# Substitutions in a minibinder against a Bacteroidota response regulator

A proline on one of the target's loops was the landmark of this site, with side chains from two binder helices gathered around it. The target was a DNA-binding response regulator from Bacteroidota, possibly a single domain of it, and the binder had 75 residues.

Target sequence: MSIKRPYRCLALDDELYATQVIETYLAENADFTLVKATTDVYESIRLVNAGLIDLVFVDIQMPELTGLQFVKICGDSCKVILTTAYPEYALEGFNLDVVDYLVKPIALERFQKALSKFMALQGVDSSGSTPEKTHLFLKGDAKHTFHRVAFSDILYIEGLNNYISVYTTQQRIVTYMALKEILELLPPRQFCRVHRSYIVSLAHIRLIDGGMIYLGSKAIPVSDTYKAGFYELINNP

Starting binder: MTEEEFEKEFQKFYIEFAELRRKHKRGKFTEENRKELKELKKQYPIIKKRFKEFSPKRVAMKIYLKEIKKFIKKV

Predicted structure:
Amino acid sequence: MSIKRPYRCLALDDELYATQVIETYLAENADFTLVKATTDVYESIRLVNAGLIDLVFVDIQMPELTGLQFVKICGDSCKVILTTAYPEYALEGFNLDVVDYLVKPIALERFQKALSKFMALQGVDSSGSTPEKTHLFLKGDAKHTFHRVAFSDILYIEGLNNYISVYTTQQRIVTYMALKEILELLPPRQFCRVHRSYIVSLAHIRLIDGGMIYLGSKAIPVSDTYKAGFYELINNP
Amino acid sequence: MTEEEFEKEFQKFYIEFAELRRKHKRGKFTEENRKELKELKKQYPIIKKRFKEFSPKRVAMKIYLKEIKKFIKKV
């Protein structure tokens, strides 16, 4: 008979009252135990690296190390839920491999939903793959605006100086980002850089002819630098 | 006023508090921030009254209100 131990949690925030909220909510759930509530980032990293933590609640805006940087350091060793007072920063976290994000003040129902997401990841596929991302968020023209863009809707991406244009089935979205940056966020089996200025969606290619890739009404050249990698990818699906 | 509308109002109020607290803690509290604090102090009793009406889940949410009250009184 398997007896499941509580999931071991860490609450990290530079404001102690914020960790007390997390502590209060976790106390209501026997499946979880709070190992530590702390403002100390380095202690938190040590606990995670020691394999003592299953789930971390970490604030995005901390003075010494941001929650986003914490994810990059520790995210392979535990699951992370981000917390923030600022909804716009939560959207920036969507491009990271986190379980959920919680906007302060954190309501109990929203907290319980985040725990349910964590539990689903633990119970759904203990030996298989995690669910694939299906979308990303791109920063819009107006301050604090983001566009949710499904990967399946992207036709191609064009680089324009310090900006990229993401052409979708619905609209063109312009955002401040380099092509190499967005390429890192895209599923590598679905997207390929084919030119210094272009990334294409493999699923939307209608025709490849004479060194040109046809995506709807757009024709995109494959440059010599990218040609070998592109043809290797399409010939080895 | 709906519960959803109040949640957005409380969120906005909390953001204003959080920013002022952060600036005060870091020694960067300007005269403009003092004006913002005066508005926060005016809003607090209204927000507290609405919180009691709309928020049946009180224990952890009261932690936020208690900390806001402490800040308003201290500064």

All structures and binding outcomes here were computed predictions, not measurements.

At the start, the binder's first helix ran from the target's Pro105 past Tyr86 to the acidic Asp14 and Glu15. Its third helix lay against the target's Pro105, Tyr17, Val21, Thr24 and Tyr25.

## Round 1: tyrosine in place of Phe10, aspartate in place of Lys52

I'd call this pair neutral for predicted binding, and the starting design remained the current lead. Either aromatic ring packed on the target's Pro105, so the added hydroxyl apparently offered little. Binder position 52, on the second helix, made no lasting contact with either charge.

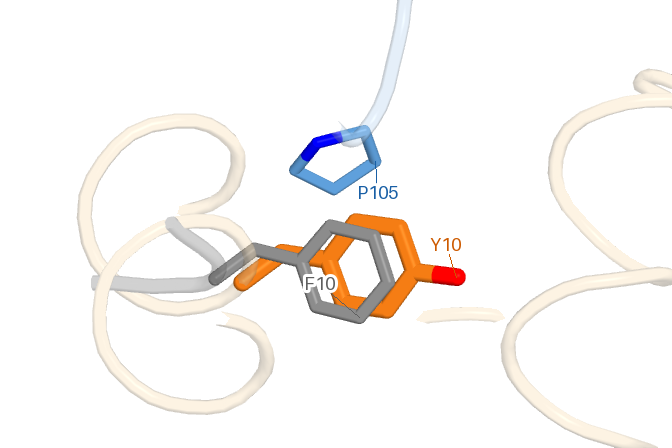
Tyrosine in place of Phe10 beside the target's Pro105, with the old side chain gray, the new one orange and target residues blue. Throughout, dashed lines are the polar contacts of just the one model drawn; the text goes by what most predictions agree on, which may be fewer bonds.

## Round 2: tyrosine in place of Arg26

Benchmarked against the current lead, this variant ranked higher for predicted binding and replaced it. The first-helix arginine had only grazed the target's Pro63. Tyrosine packed against the target's Pro63 and Asp14 and hydrogen-bonded to the aspartate. A hydroxyl-tipped ring probably suited this mix of nonpolar surface and carboxylate.

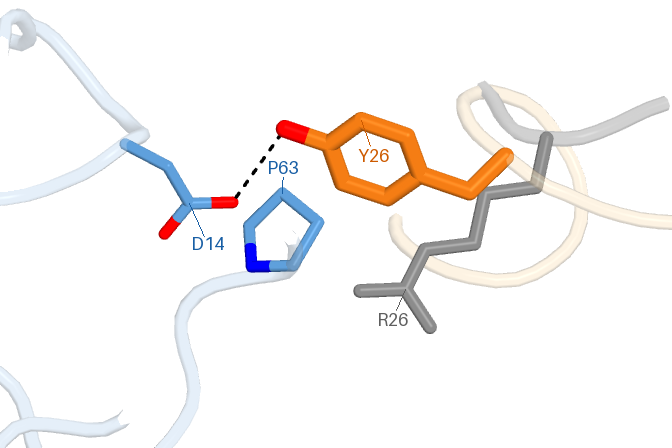
Tyrosine in place of Arg26, with the target's Asp14 and Pro63.

## Round 3: lysine in place of Arg22

The binder bearing Lys22 was predicted to perform like the current lead, which stayed. On the first helix, arginine had brushed the target's Gln61, whereas lysine hydrogen-bonded to that residue's backbone and formed a salt bridge with the target's Asp14. The contacts left the lack of improvement unexplained.

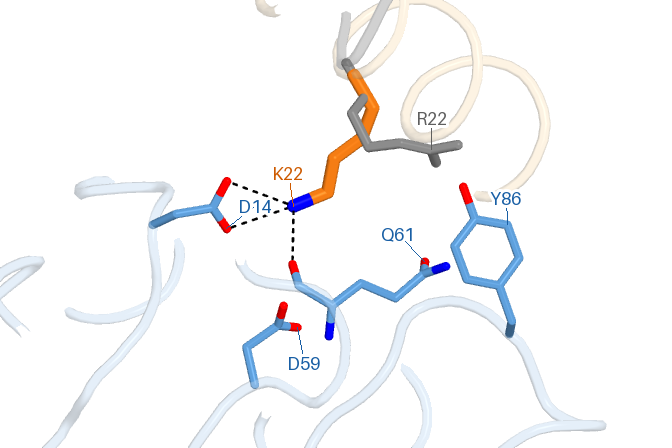
Lysine in place of Arg22, with the target's Asp14, Asp59, Gln61 and Tyr86.

## Round 4: aspartate in place of Glu19

I'd call Asp19 neutral for modelled binding, and it was not kept. Glutamate had hydrogen-bonded from the first helix to the target's Tyr86, which the shorter aspartate hardly reached. That bond therefore seemed dispensable.

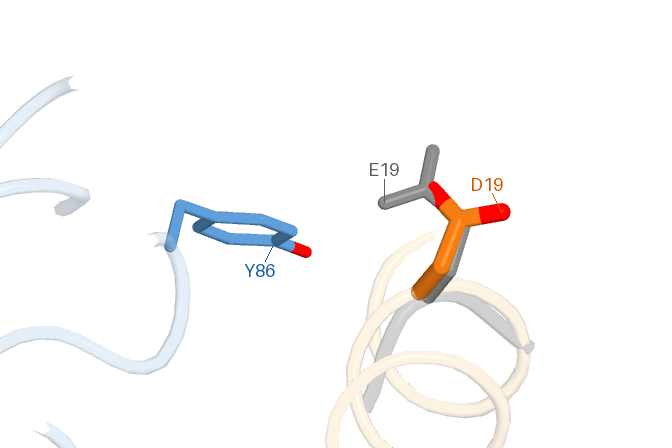
Aspartate in place of Glu19, with the target's Tyr86.

## Round 5: aspartate in place of Gln11, valine in place of Glu19

Against the current lead, this variant ranked far lower for predicted binding and was dropped. Asp11, on the first helix, still packed on the target's Pro105, while Val19 traded the hydrogen bond to the target's Tyr86 for packing. The binder's Met61 lost Pro105. A charge beside the nonpolar proline may have been costly, but neither substitution was tested alone.

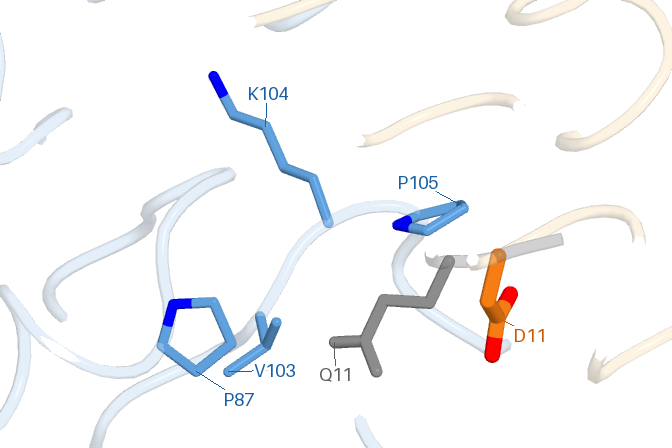
Aspartate in place of Gln11, with the target's Pro87, Val103, Lys104 and Pro105.

## Round 6: valine in place of Arg21

The binder bearing this valine fell far short of the current lead in predicted binding and was discarded. Arginine had reached from the first helix to pack on the target's Glu15 and Tyr17, forming a salt bridge with the glutamate. Valine only skimmed Glu15, presumably lacking both the reach and the charge.

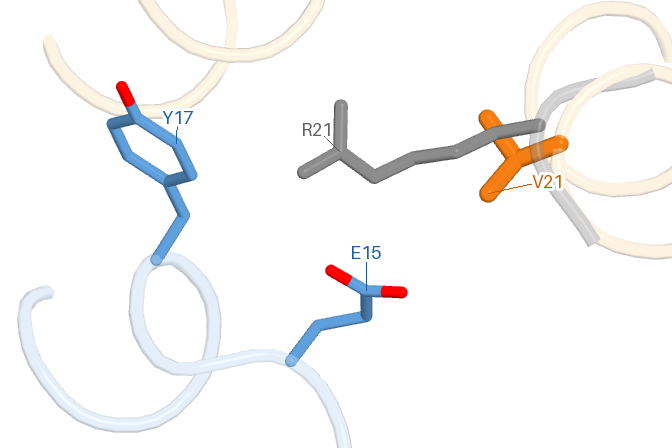
Valine in place of Arg21, with the target's Glu15 and Tyr17.

## Round 7: arginine in place of Met61

I'd call Arg61 a loser for predicted binding, so methionine stayed. From the third helix, methionine had packed on the target's Pro105 and Ala107, but arginine found no stable partner. The binder's Tyr14 lost its hydrogen bond to the target's Tyr17 and its Tyr64 stopped packing there, despite new packing by its Ile15 and Val59. The nonpolar patch probably disfavored a charge.

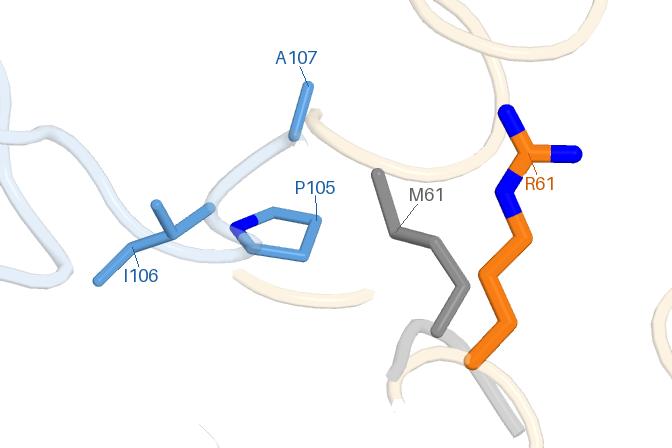
Arginine in place of Met61, with the target's Pro105, Ile106 and Ala107.

## Round 8: leucine in place of Ile15, histidine in place of Tyr64

Benchmarked against the current lead, this variant ranked higher for computed binding, and both substitutions joined Tyr26 in the new lead. On the first helix, leucine kept isoleucine's packing on the target's Tyr86 and added Ala85. On the third, histidine retained the target's Tyr17 and Pro105 but gave up Val21 and a hydrogen bond to the Ile106 backbone.

The binder's Tyr14, Arg22 and Val59 gained packing, while its Ala60 left the target's Tyr25. The interface may have settled more snugly, though neither substitution could be credited alone.

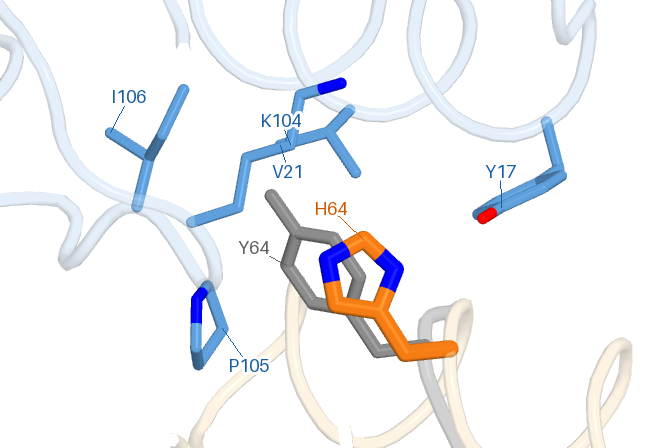
Histidine in place of Tyr64, with the target's Tyr17, Val21, Lys104, Pro105 and Ile106.

## Round 9: histidine in place of Arg21, tryptophan in place of Arg58

The binder bearing both was predicted to underperform the current lead by a wide margin and was set aside. His21 made a hydrogen bond to the target's Glu15 instead of a salt bridge. Trp58, in the loop before the third helix, exchanged a salt bridge with the target's Glu109 for packing on Pro105 and Ala107. The binder's Tyr14, Tyr26 and Val59 also lost packing. The new contacts apparently could not replace the charge pairs.

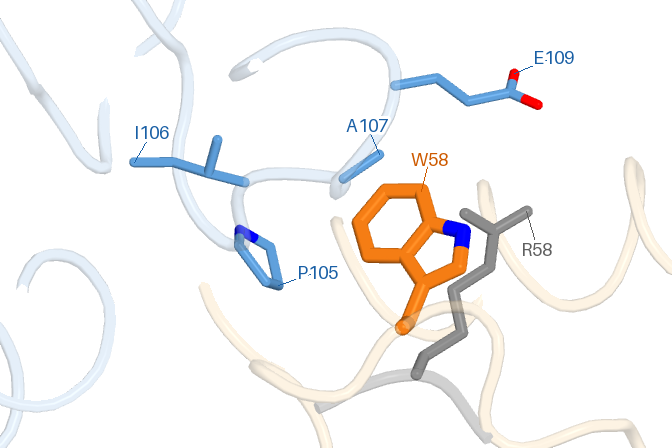
Tryptophan in place of Arg58, with the target's Pro105, Ile106, Ala107 and Glu109.

## Round 10: tryptophan in place of Arg58

I'd call Trp58 alone a heavy loser for predicted binding, and arginine stayed. The salt bridge to the target's Glu109 vanished, and this time tryptophan held no lasting contact. The binder's Val59 left the target's Thr24 and Tyr25, and its Ala60 shifted from Pro105 to Tyr25. Arginine's charge pair may have helped seat the third helix.

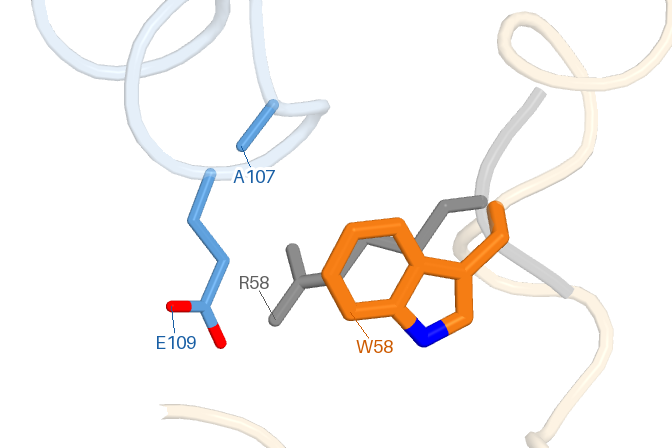
Tryptophan in place of Arg58, with the target's Ala107 and Glu109.

## Round 11: lysine in place of Arg22, proline in place of Val59

Against the current lead, this variant ranked far lower for modelled binding and was dropped. Lys22 kept arginine's hydrogen bond to the target's Gln61 backbone, trading packing there for a salt bridge with Asp14. Pro59, early in the third helix, retained the target's Thr24 but lost Tyr25, and the binder's Arg58 parted from the target's Glu109. Lysine had been neutral in an earlier lead, which cast suspicion on proline or the combination.

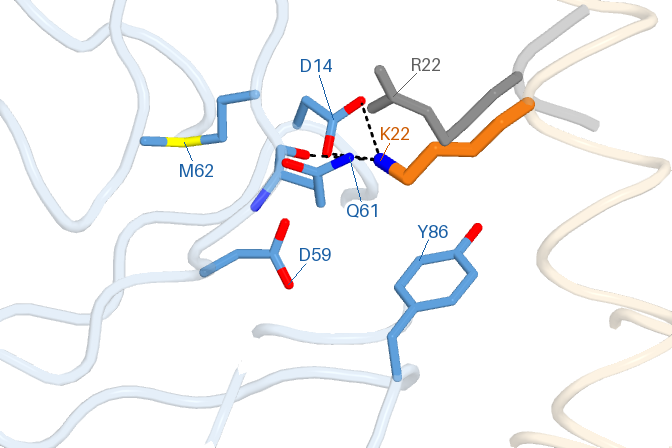
Lysine in place of Arg22, with the target's Asp14, Asp59, Gln61, Met62 and Tyr86.

## Round 12: tryptophan in place of Arg58, proline in place of Val59

The binder bearing this pair underperformed the current lead in predicted binding and was not kept. Trp58 packed on the target's Pro105 and Ala107, forfeiting the Glu109 salt bridge. Pro59 kept the target's Tyr25 and exchanged Thr24 for Leu108. The loss was milder than with tryptophan alone, perhaps because proline helped position the ring.

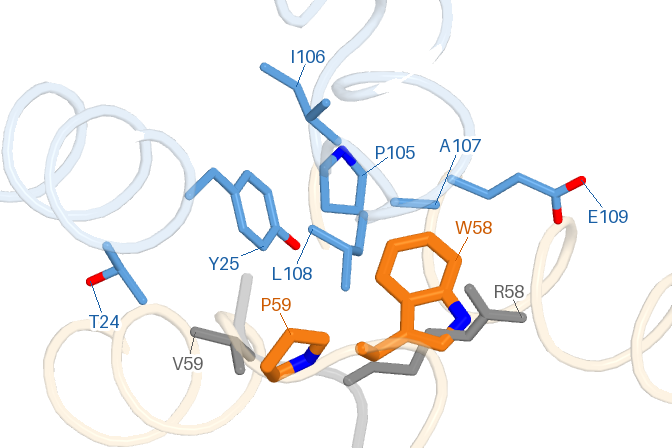
Tryptophan in place of Arg58 and proline in place of Val59, with the target's Thr24, Tyr25 and Pro105 through Glu109.

## Round 13: lysine in place of Arg21

I'd call Lys21 a loser for computed binding, leaving the current lead unchanged. Lysine preserved the salt bridge to the target's Glu15 but not the packing. The binder's Tyr14 lost the target's Tyr17, and its Glu67 came near the like-charged Glu15. Charge alone seemed insufficient without arginine's broad, flat guanidinium group.

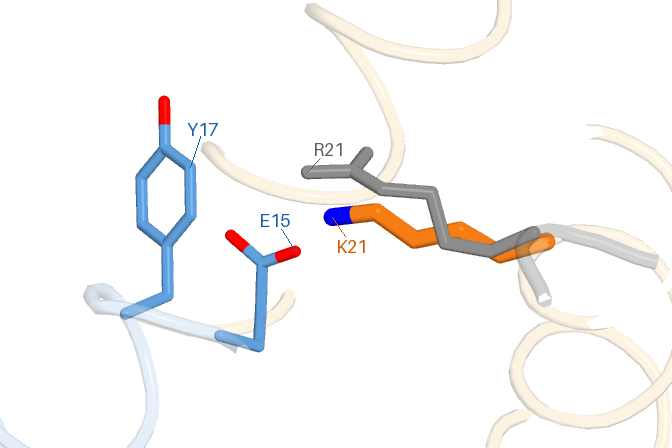
Lysine in place of Arg21, with the target's Glu15 and Tyr17.

## Round 14: proline in place of Val59

Benchmarked against the current lead, Pro59 alone ranked lower for predicted binding, so valine stayed. Valine had spanned the target's Thr24 and Tyr25, whereas proline touched only Tyr25. No proline variant held both, suggesting that the constrained ring fitted this surface less well.

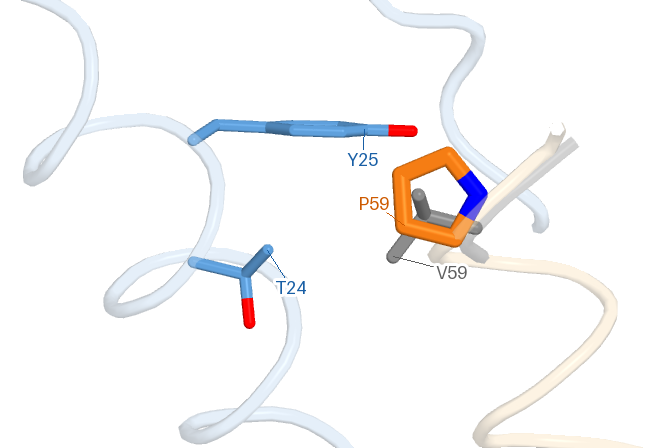
Proline in place of Val59, with the target's Thr24 and Tyr25.

## Round 15: asparagine in place of His64

The binder bearing Asn64 trailed the current lead badly in predicted binding and was discarded. Histidine had packed on the target's Tyr17 and Pro105, while asparagine merely grazed Val21 and Pro105. The binder's Tyr14 lost the target's Tyr17 and Ala85, and new contacts by its Lys25, Ala60 and Lys70 did not compensate. Since tyrosine had also packed here, an aromatic ring was probably what mattered.

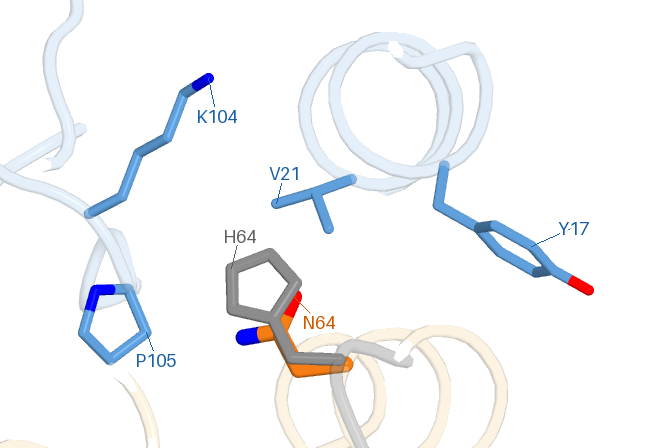
Asparagine in place of His64, with the target's Tyr17, Val21, Lys104 and Pro105.

## The final design

The best design came from round 8 and carried Leu15, Tyr26 and His64. It ranked above the start for predicted binding, with a confidently modelled interface.

Final binder: MTEEEFEKEFQKFYLEFAELRRKHKYGKFTEENRKELKELKKQYPIIKKRFKEFSPKRVAMKIHLKEIKKFIKKV

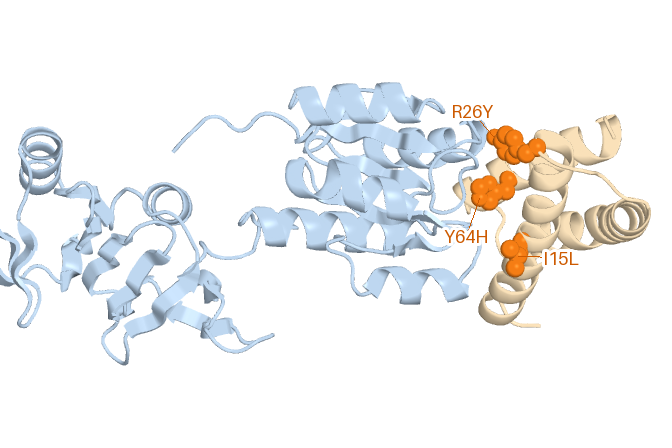
The final complex, with the target pale blue, the binder pale orange and side chains differing from the start as orange spheres.

## What this target wanted from a binder

The predictions favored a nonpolar and aromatic center. The binder's Phe10, Met61 and an aromatic ring at 64 covered the target's Pro105, and its Tyr14, Ile63 and His64 surrounded the target's Tyr17. The binder's Leu15 met the target's Ala85 and Tyr86, and its Val59 met Thr24 and Tyr25.

Around that center, they favored arginines at binder positions 21 and 58, facing the target's Glu15 and Glu109, and tyrosine at 26 against the target's Asp14 and Pro63. Conservative substitutions at binder positions 10, 19 and 22 were tolerated where tested on earlier leads.

They disfavored replacing either of those arginines, even with lysine at 21, as well as arginine at 61, proline at 59, asparagine at 64, and Asp11 combined with Val19.